The target is a Dabb family protein from Balneolales.

Target sequence: MILHSVFFYLKKDAPENTAEEMQKDIKEKLSKIDSVKTIWAGPPEGIDRDVVDNDYTMSLHAQFEDLAALQRYQSDPLHVAFVEKYKPAFQEIRVFDTRIS

Starting nanobody (VHH), numbered sequentially along the chain: EVQLVESGGGLVQAGGSLRLSCAASGFTFIILRMTWYRQAPGKEREWVAAINSGGITYYADSVKGRFTISRDNSKNTVYLQMNSLKPEDTAVYYCNVMALVRKGVLLAYWGQGTQVTVSS

Structure prediction before any mutation:
Amino acid sequence: MILHSVFFYLKKDAPENTAEEMQKDIKEKLSKIDSVKTIWAGPPEGIDRDVVDNDYTMSLHAQFEDLAALQRYQSDPLHVAFVEKYKPAFQEIRVFDTRIS
Amino acid sequence: EVQLVESGGGLVQAGGSLRLSCAASGFTFIILRMTWYRQAPGKEREWVAAINSGGITYYADSVKGRFTISRDNSKNTVYLQMNSLKPEDTAVYYCNVMALVRKGVLLAYWGQGTQVTVSS
């Protein structure tokens, strides 16, 4: 099983409610993609420690059965529409894939 | 130096056609997806068509059946064939690439845009 973690660093001049809209779309639209086992999103907790990266604006975390399931998610029209809708606000994206079992 | 150069914009009457081009140069990274966006005065920038490295295409509902995105891998160029143009297609059209700049890190790159004006 794969945990797919994506951290979105938004531009400073992104529209004020962009992160809220992203979180809503992840919950309501990306969750409907058949290959997604679980999905959730959230902003940084904001814990004040030097080792903690609080600079991202929104994160996405999704579980997939295997690589084929992750690839079907990435090519799904709902996923493409999500990325292209918000991409004008992206400064940087960081992606981590973790084996969980 | 990374550059995206759009061309092919102009003035056309409703029902007409235009073909936009975007040439990408100076990339030392893997280009994952190329996308056309547009921005009309007073509106937010919106995507219209995307093509991935494998040639799979995606379209916004507002342009399906009228616009066709394609790419020429030998020239590192993406095209947008725009048919049956309407006044509401009037906008600055932007080329965008999503590129992998190092392991696990993605950046978006933007061109300067080309104006498309559709008169009634």

All structures here are computer models, so every effect on binding is a prediction and none is a measurement.

The predicted call on A99T is that it does essentially nothing to binding. Binder residue 99 lies in CDR3 and makes no lasting contact with the target as either alanine or threonine, so the added hydroxyl and methyl groups seem to have nothing to engage. The starting design remains the baseline.

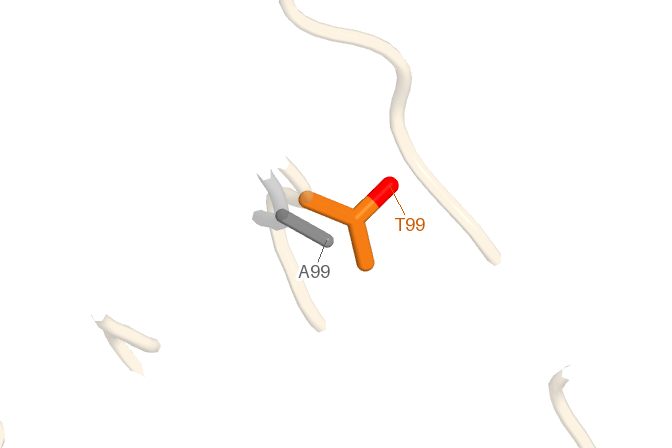
A99T, with no target residue near enough to draw, in the close-up colours of gray for the old side chain, orange for the new and blue for the target. These views use one predicted model apiece and draw its polar contacts as dashes; the text follows the consensus of the predictions, so the two can differ.

If you make Y58F/N96E/G104D, predicted binding drops sharply. In the baseline, binder Tyr58 in CDR2 hydrogen-bonds to the backbone of target Ser75 and rests against Pro77 and Val80. In CDR3, Asn96 hydrogen-bonds to target Lys87, and Gly104 pairs backbone to backbone with target Val95. The variant cannot be placed reliably on the target, so its contacts are unknown and no single mutation can be blamed.

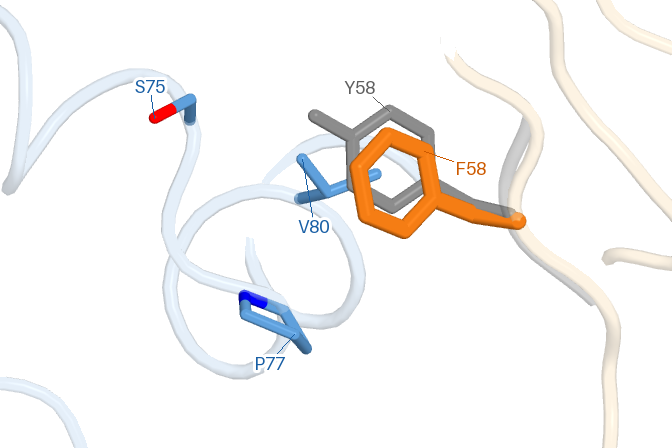
Y58F, overlaid on the baseline pose, beside target Ser75, Pro77 and Val80.

For predicted binding, Y58F/N96K/G104E is strongly detrimental, and again no dependable complex emerges. Phe58 lacks the hydroxyl for the bond to target Ser75, Lys96 would bring a positive charge next to target Lys87, and Glu104 adds a side chain where there was none. Any of these could matter, and opposite charges at binder position 96 have now both failed in similar company.

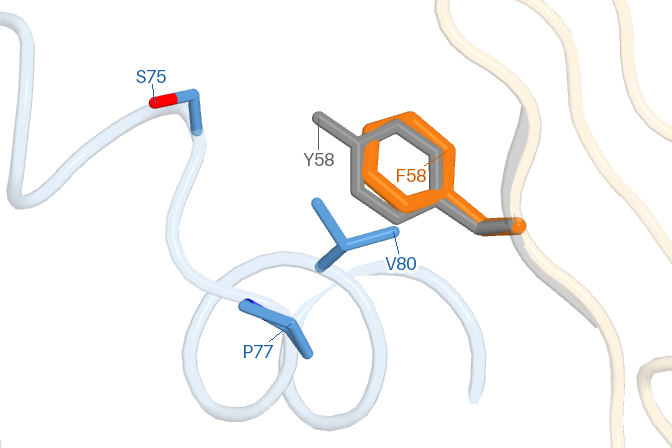
Y58F from Y58F/N96K/G104E, superposed on the baseline, with target Ser75, Pro77 and Val80.

In the Y58F/G104E/L106Y variant, modelled recognition of the target is far poorer. Binder Asn96 is untouched this time, yet the binding mode is still unresolved. In the baseline, Leu106 lies against target Ile93 and shares a backbone hydrogen bond with it, joining Gly104 in holding CDR3 along a target strand. Enlarging both residues may upset that pairing, though the lost Tyr58 hydroxyl is also a candidate.

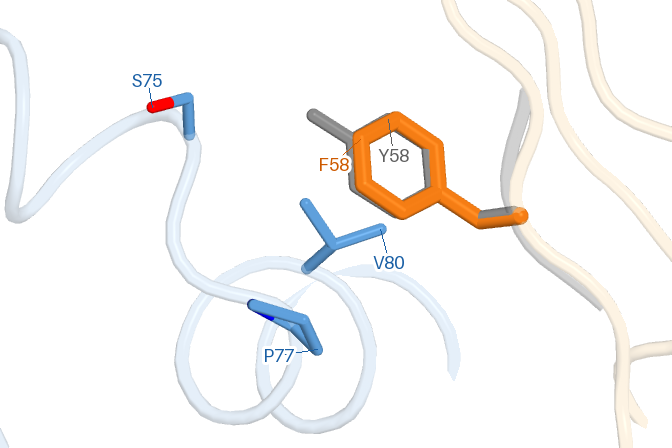
Y58F from Y58F/G104E/L106Y, set on the baseline pose near target Ser75, Pro77 and Val80.

N96M/L106Y/L107I gets a predicted call of greatly reduced binding. Methionine cannot reproduce the hydrogen bond from binder Asn96 to target Lys87, and the other mutations reshape the residues that meet target Ile93 and Glu92. With no trustworthy pose, these effects cannot be separated, but keeping binder Tyr58 and Gly104 is evidently not enough. The starting design is still the baseline.

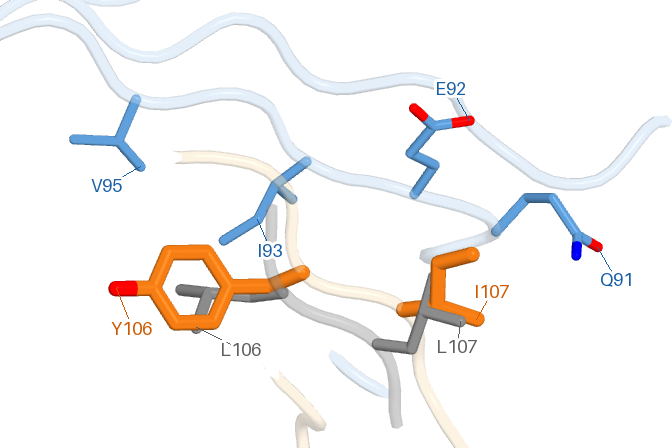
L106Y and L107I alongside target Gln91, Glu92, Ile93 and Val95.

Make L107R, and predicted binding goes up. Leu107 in the binder's CDR3 leans on target Glu92 but offers nothing to its negative charge. Arginine keeps that contact and adds a salt bridge to the same glutamate. The gain probably comes from a side chain that is long enough to lie against Glu92 and ends in a complementary charge. L107R is carried forward into the baseline.

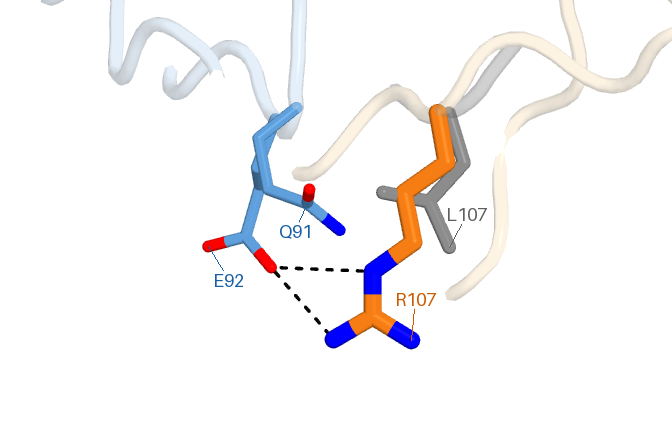
L107R with target Gln91 and Glu92.

G104L is highly detrimental to computed binding. The backbone hydrogen bond between binder Gly104 and target Val95 disappears, and the leucine only grazes target Ile93 and Arg94. Binder Arg107 also stops nestling against Glu92, so the disturbance spreads along CDR3. Glycine needs almost no room and can adopt backbone angles that other residues resist, and either property may be what this position requires.

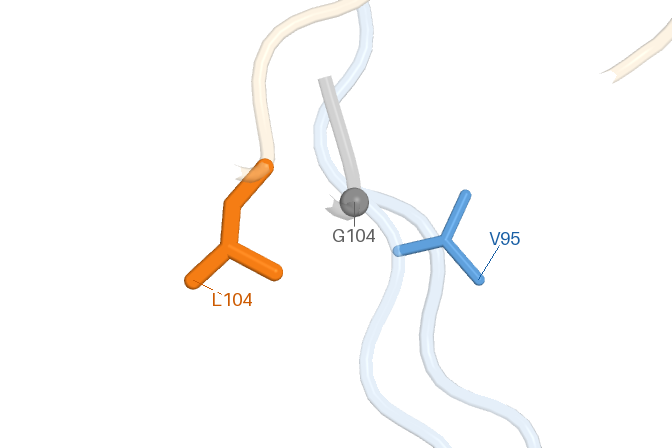
G104L next to target Val95.

With L106I, recognition of the target is predicted to be poorer. Binder residue 106 keeps its backbone hydrogen bond to target Ile93. Elsewhere, binder Val105 picks up a contact with target Arg94, while framework Trp47 loses its contact with target Ala81. That suggests a small shift in how the nanobody sits, but the contacts do not clearly explain the decline. The baseline keeps Leu106.

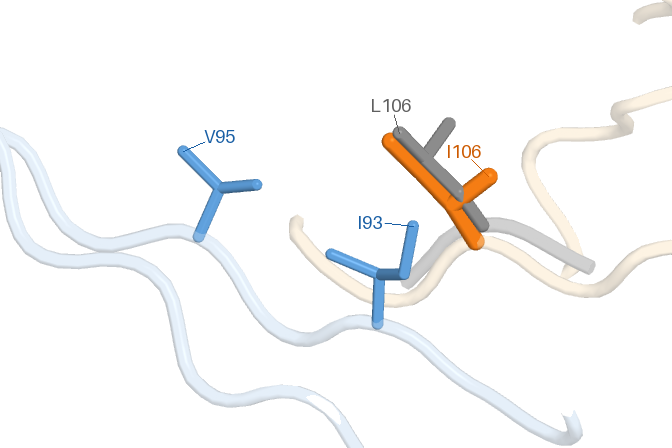
L106I with target Ile93 and Val95.

For F29L/L106I/A108P, the predicted call is enhanced binding. Binder residue 29 in CDR1 has no persistent target contact before or after, and Ile106 retains the backbone bond to target Ile93. Pro108 keeps the contact that alanine made with target Lys87 and also reaches Phe90, while binder Tyr58 settles against target Ser75.

The proline ring offers more nonpolar surface and may stiffen CDR3, which makes it a plausible contributor, but no variant tests it alone. Since L106I was unfavorable by itself, its effect is either outweighed or altered by its companions. All three mutations join L107R in the baseline.

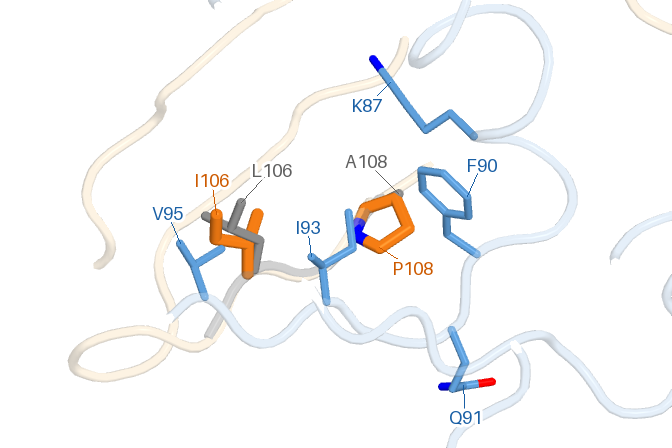
L106I and A108P among target Lys87, Phe90, Gln91, Ile93 and Val95.

If you introduce N96P/G104Y/I106R, expected binding falls steeply, and the model finds no convincing placement for the nanobody. Proline at binder position 96 gives up the hydrogen bond to target Lys87 and constrains the base of CDR3. The other mutations put large side chains on the residues that pair with target Val95 and Ile93. The loss at position 104 would echo G104L, but the individual shares are unknown.

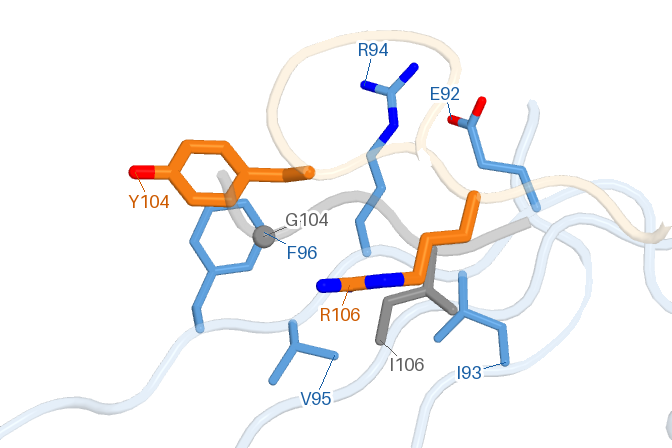
I106R and G104Y, overlaid on the baseline pose, along target Glu92 to Phe96.

For binding to the target, R33M is predicted to be about neutral. Arg33 in the binder's CDR1 forms a salt bridge with target Glu84, whereas methionine only brushes Val80, Glu84 and Lys87. Binder Tyr58 regains a contact with target Pro77.

The salt bridge appears dispensable, perhaps because binder Thr35 and Tyr37 also hydrogen-bond to Glu84. Arg33 sat close to target Lys87 in the starting model, too, so its charge may carry a cost as well as a benefit. The baseline retains arginine.

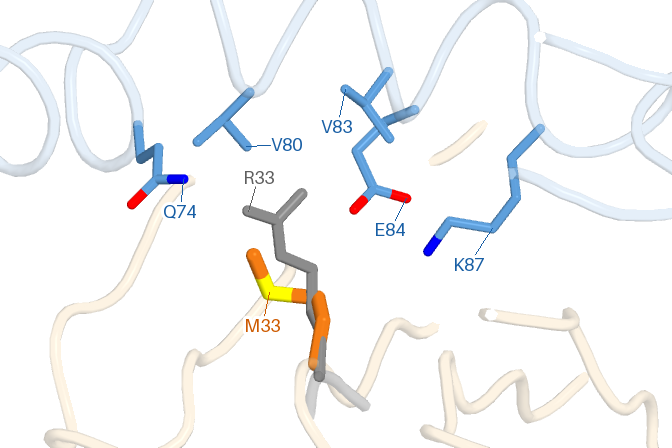
R33M with target Gln74, Val80, Val83, Glu84 and Lys87.

In the M98Y variant, predicted recognition stays at about the same level. Met98 in the binder's CDR3 touches target Lys87, and tyrosine extends that contact to Val83 and Ile93. There is evidently room for an aromatic ring, but the wider contact brings no clear benefit, and the model does not show why. Met98 stays.

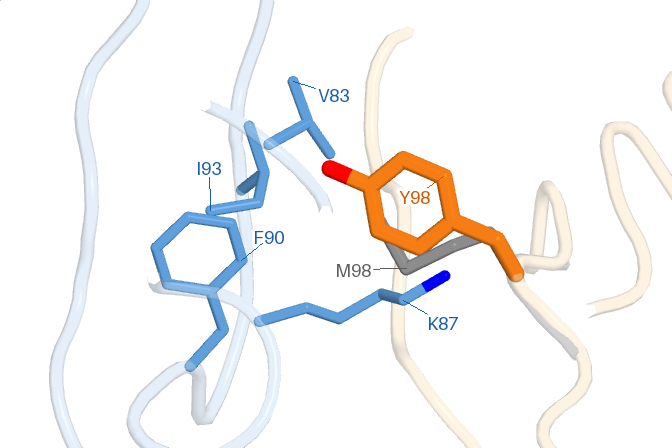
M98Y facing target Val83, Lys87, Phe90 and Ile93.

The predicted call on G104D is severely reduced binding. This mutation alone leaves the complex without a credible pose, where binder Gly104 had bonded to the backbone of target Val95. Aspartate might look like a good match for nearby target Arg94, yet it fails as hydrophobic leucine did. That points to limited space or backbone geometry more than to charge, and suggests that G104D could have been enough to undo Y58F/N96E/G104D.

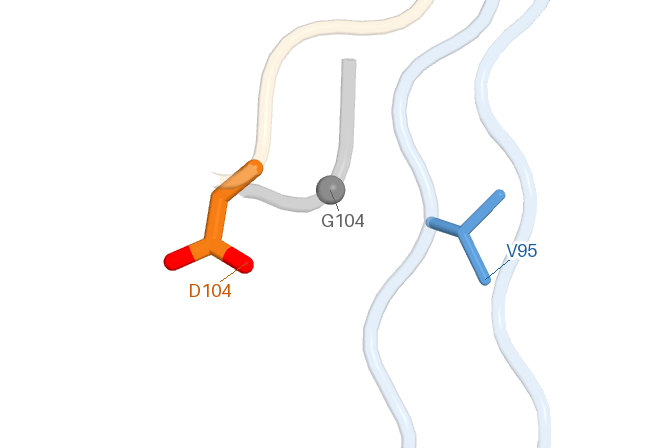
G104D, superposed on the baseline pose, beside target Val95.

Making N96D/G104A/V105A sends predicted binding down. Binder Asp96 trades the hydrogen bond to target Lys87 for a salt bridge, but also brings its negative charge close to target Glu84. Ala104 preserves the backbone pairing with Val95 and adds a hydrogen bond from its backbone to Arg94. Ala105 still touches target Glu92, and binder Arg102 gains a salt bridge to that residue.

The new polar contacts do not add up to an improvement. Repulsion from Glu84, strain at position 104 or the smaller side chain at 105 could each offset them. The variant is not carried forward.

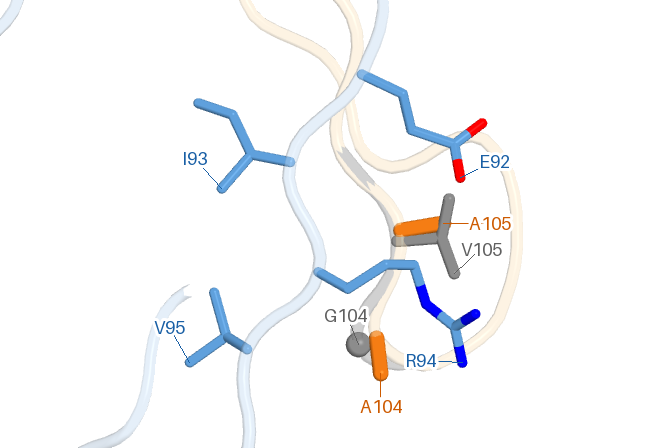
G104A and V105A along target Glu92, Ile93, Arg94 and Val95.

In predicted binding, Y58L is markedly detrimental. Binder Tyr58 hydrogen-bonds to the backbone of target Ser75 and lies against Ser75 and Val80, whereas leucine keeps only the Val80 contact. In the binder framework, Tyr37 loses its close fit against target Glu84, and Trp47 loses its contact with Ala81. Tyrosine therefore seems to help seat this whole face against the helical part of the target. Leucine removes both the ring and the hydroxyl, so their roles are not separated.

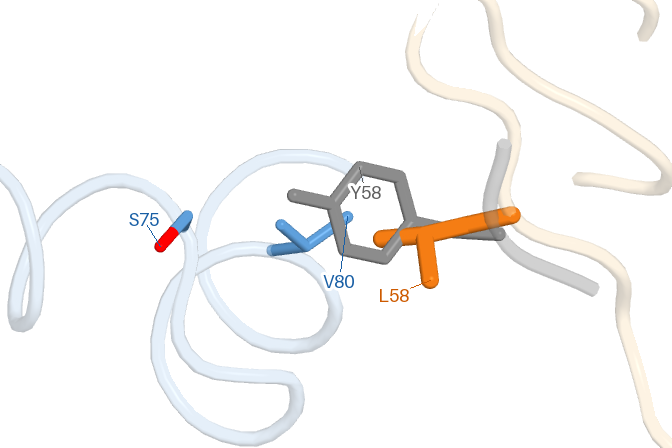
Y58L with target Ser75 and Val80.

In the G104Y/I106Y/P108T variant, computed recognition is much poorer. Both new tyrosines keep their backbone bonds to the target strand, and Tyr106 adds a contact with target Val95. Thr108 still touches target Lys87, but exchanges proline's nonpolar contact with Phe90 for a hydrogen bond to its backbone.

Away from the mutations, binder Tyr58 loses its hydrogen bond to target Ser75. The bulkier CDR3 may hold on to the strand at the expense of the nanobody's fit elsewhere, though no one mutation can be singled out. The baseline is unchanged.

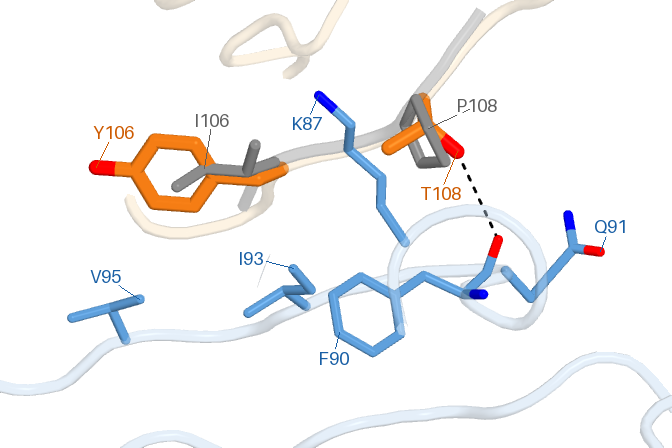
I106Y and P108T with target Lys87, Phe90, Gln91, Ile93 and Val95.

The best design overall carries F29L/L106I/L107R/A108P. It has a confidently modelled interface and is predicted to bind far better than the starting nanobody.

Final sequence: EVQLVESGGGLVQAGGSLRLSCAASGFTLIILRMTWYRQAPGKEREWVAAINSGGITYYADSVKGRFTISRDNSKNTVYLQMNSLKPEDTAVYYCNVMALVRKGVIRPYWGQGTQVTVSS

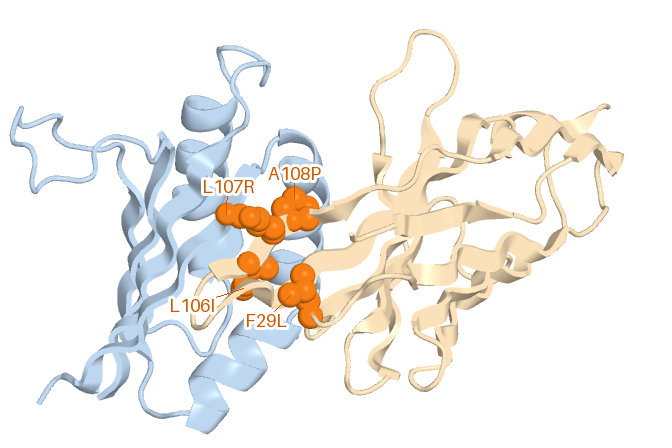
The whole final complex, with the target in pale blue, the binder in pale orange and the side chains that differ from the start as orange spheres.

The predictions favor a binder that holds two parts of this target together. Along the strand from Glu92 to Val95, they favor backbone pairing through binder positions 104 and 106, with glycine at 104 and arginine at 107 to complement target Glu92. Position 106 is aliphatic in every design carried forward, although isoleucine succeeds only alongside Leu29 and Pro108, the proline resting against target Lys87 and Phe90.

On the helical surface, they favor tyrosine at binder position 58, reaching target Ser75 and Val80. Binder Thr35, Tyr37 and Asn96 supply neutral hydrogen-bonding groups for the oppositely charged Glu84 and Lys87, while Trp47 and Trp110 provide aromatic contact around Ala81 and Pro88. Of these supporting residues, only Asn96 was varied, and never alone. Binder positions 33, 98 and 99 each tolerate the one substitution tried, without gain.

The predictions argue against replacing Gly104, since every variant that does so fares worse, and against leucine at 58. Large side chains at 106 and replacements for Asn96 are also suspect, though they appear only in combinations. An added contact or salt bridge is not enough in itself to improve predicted binding, especially if the nanobody's fit slips elsewhere.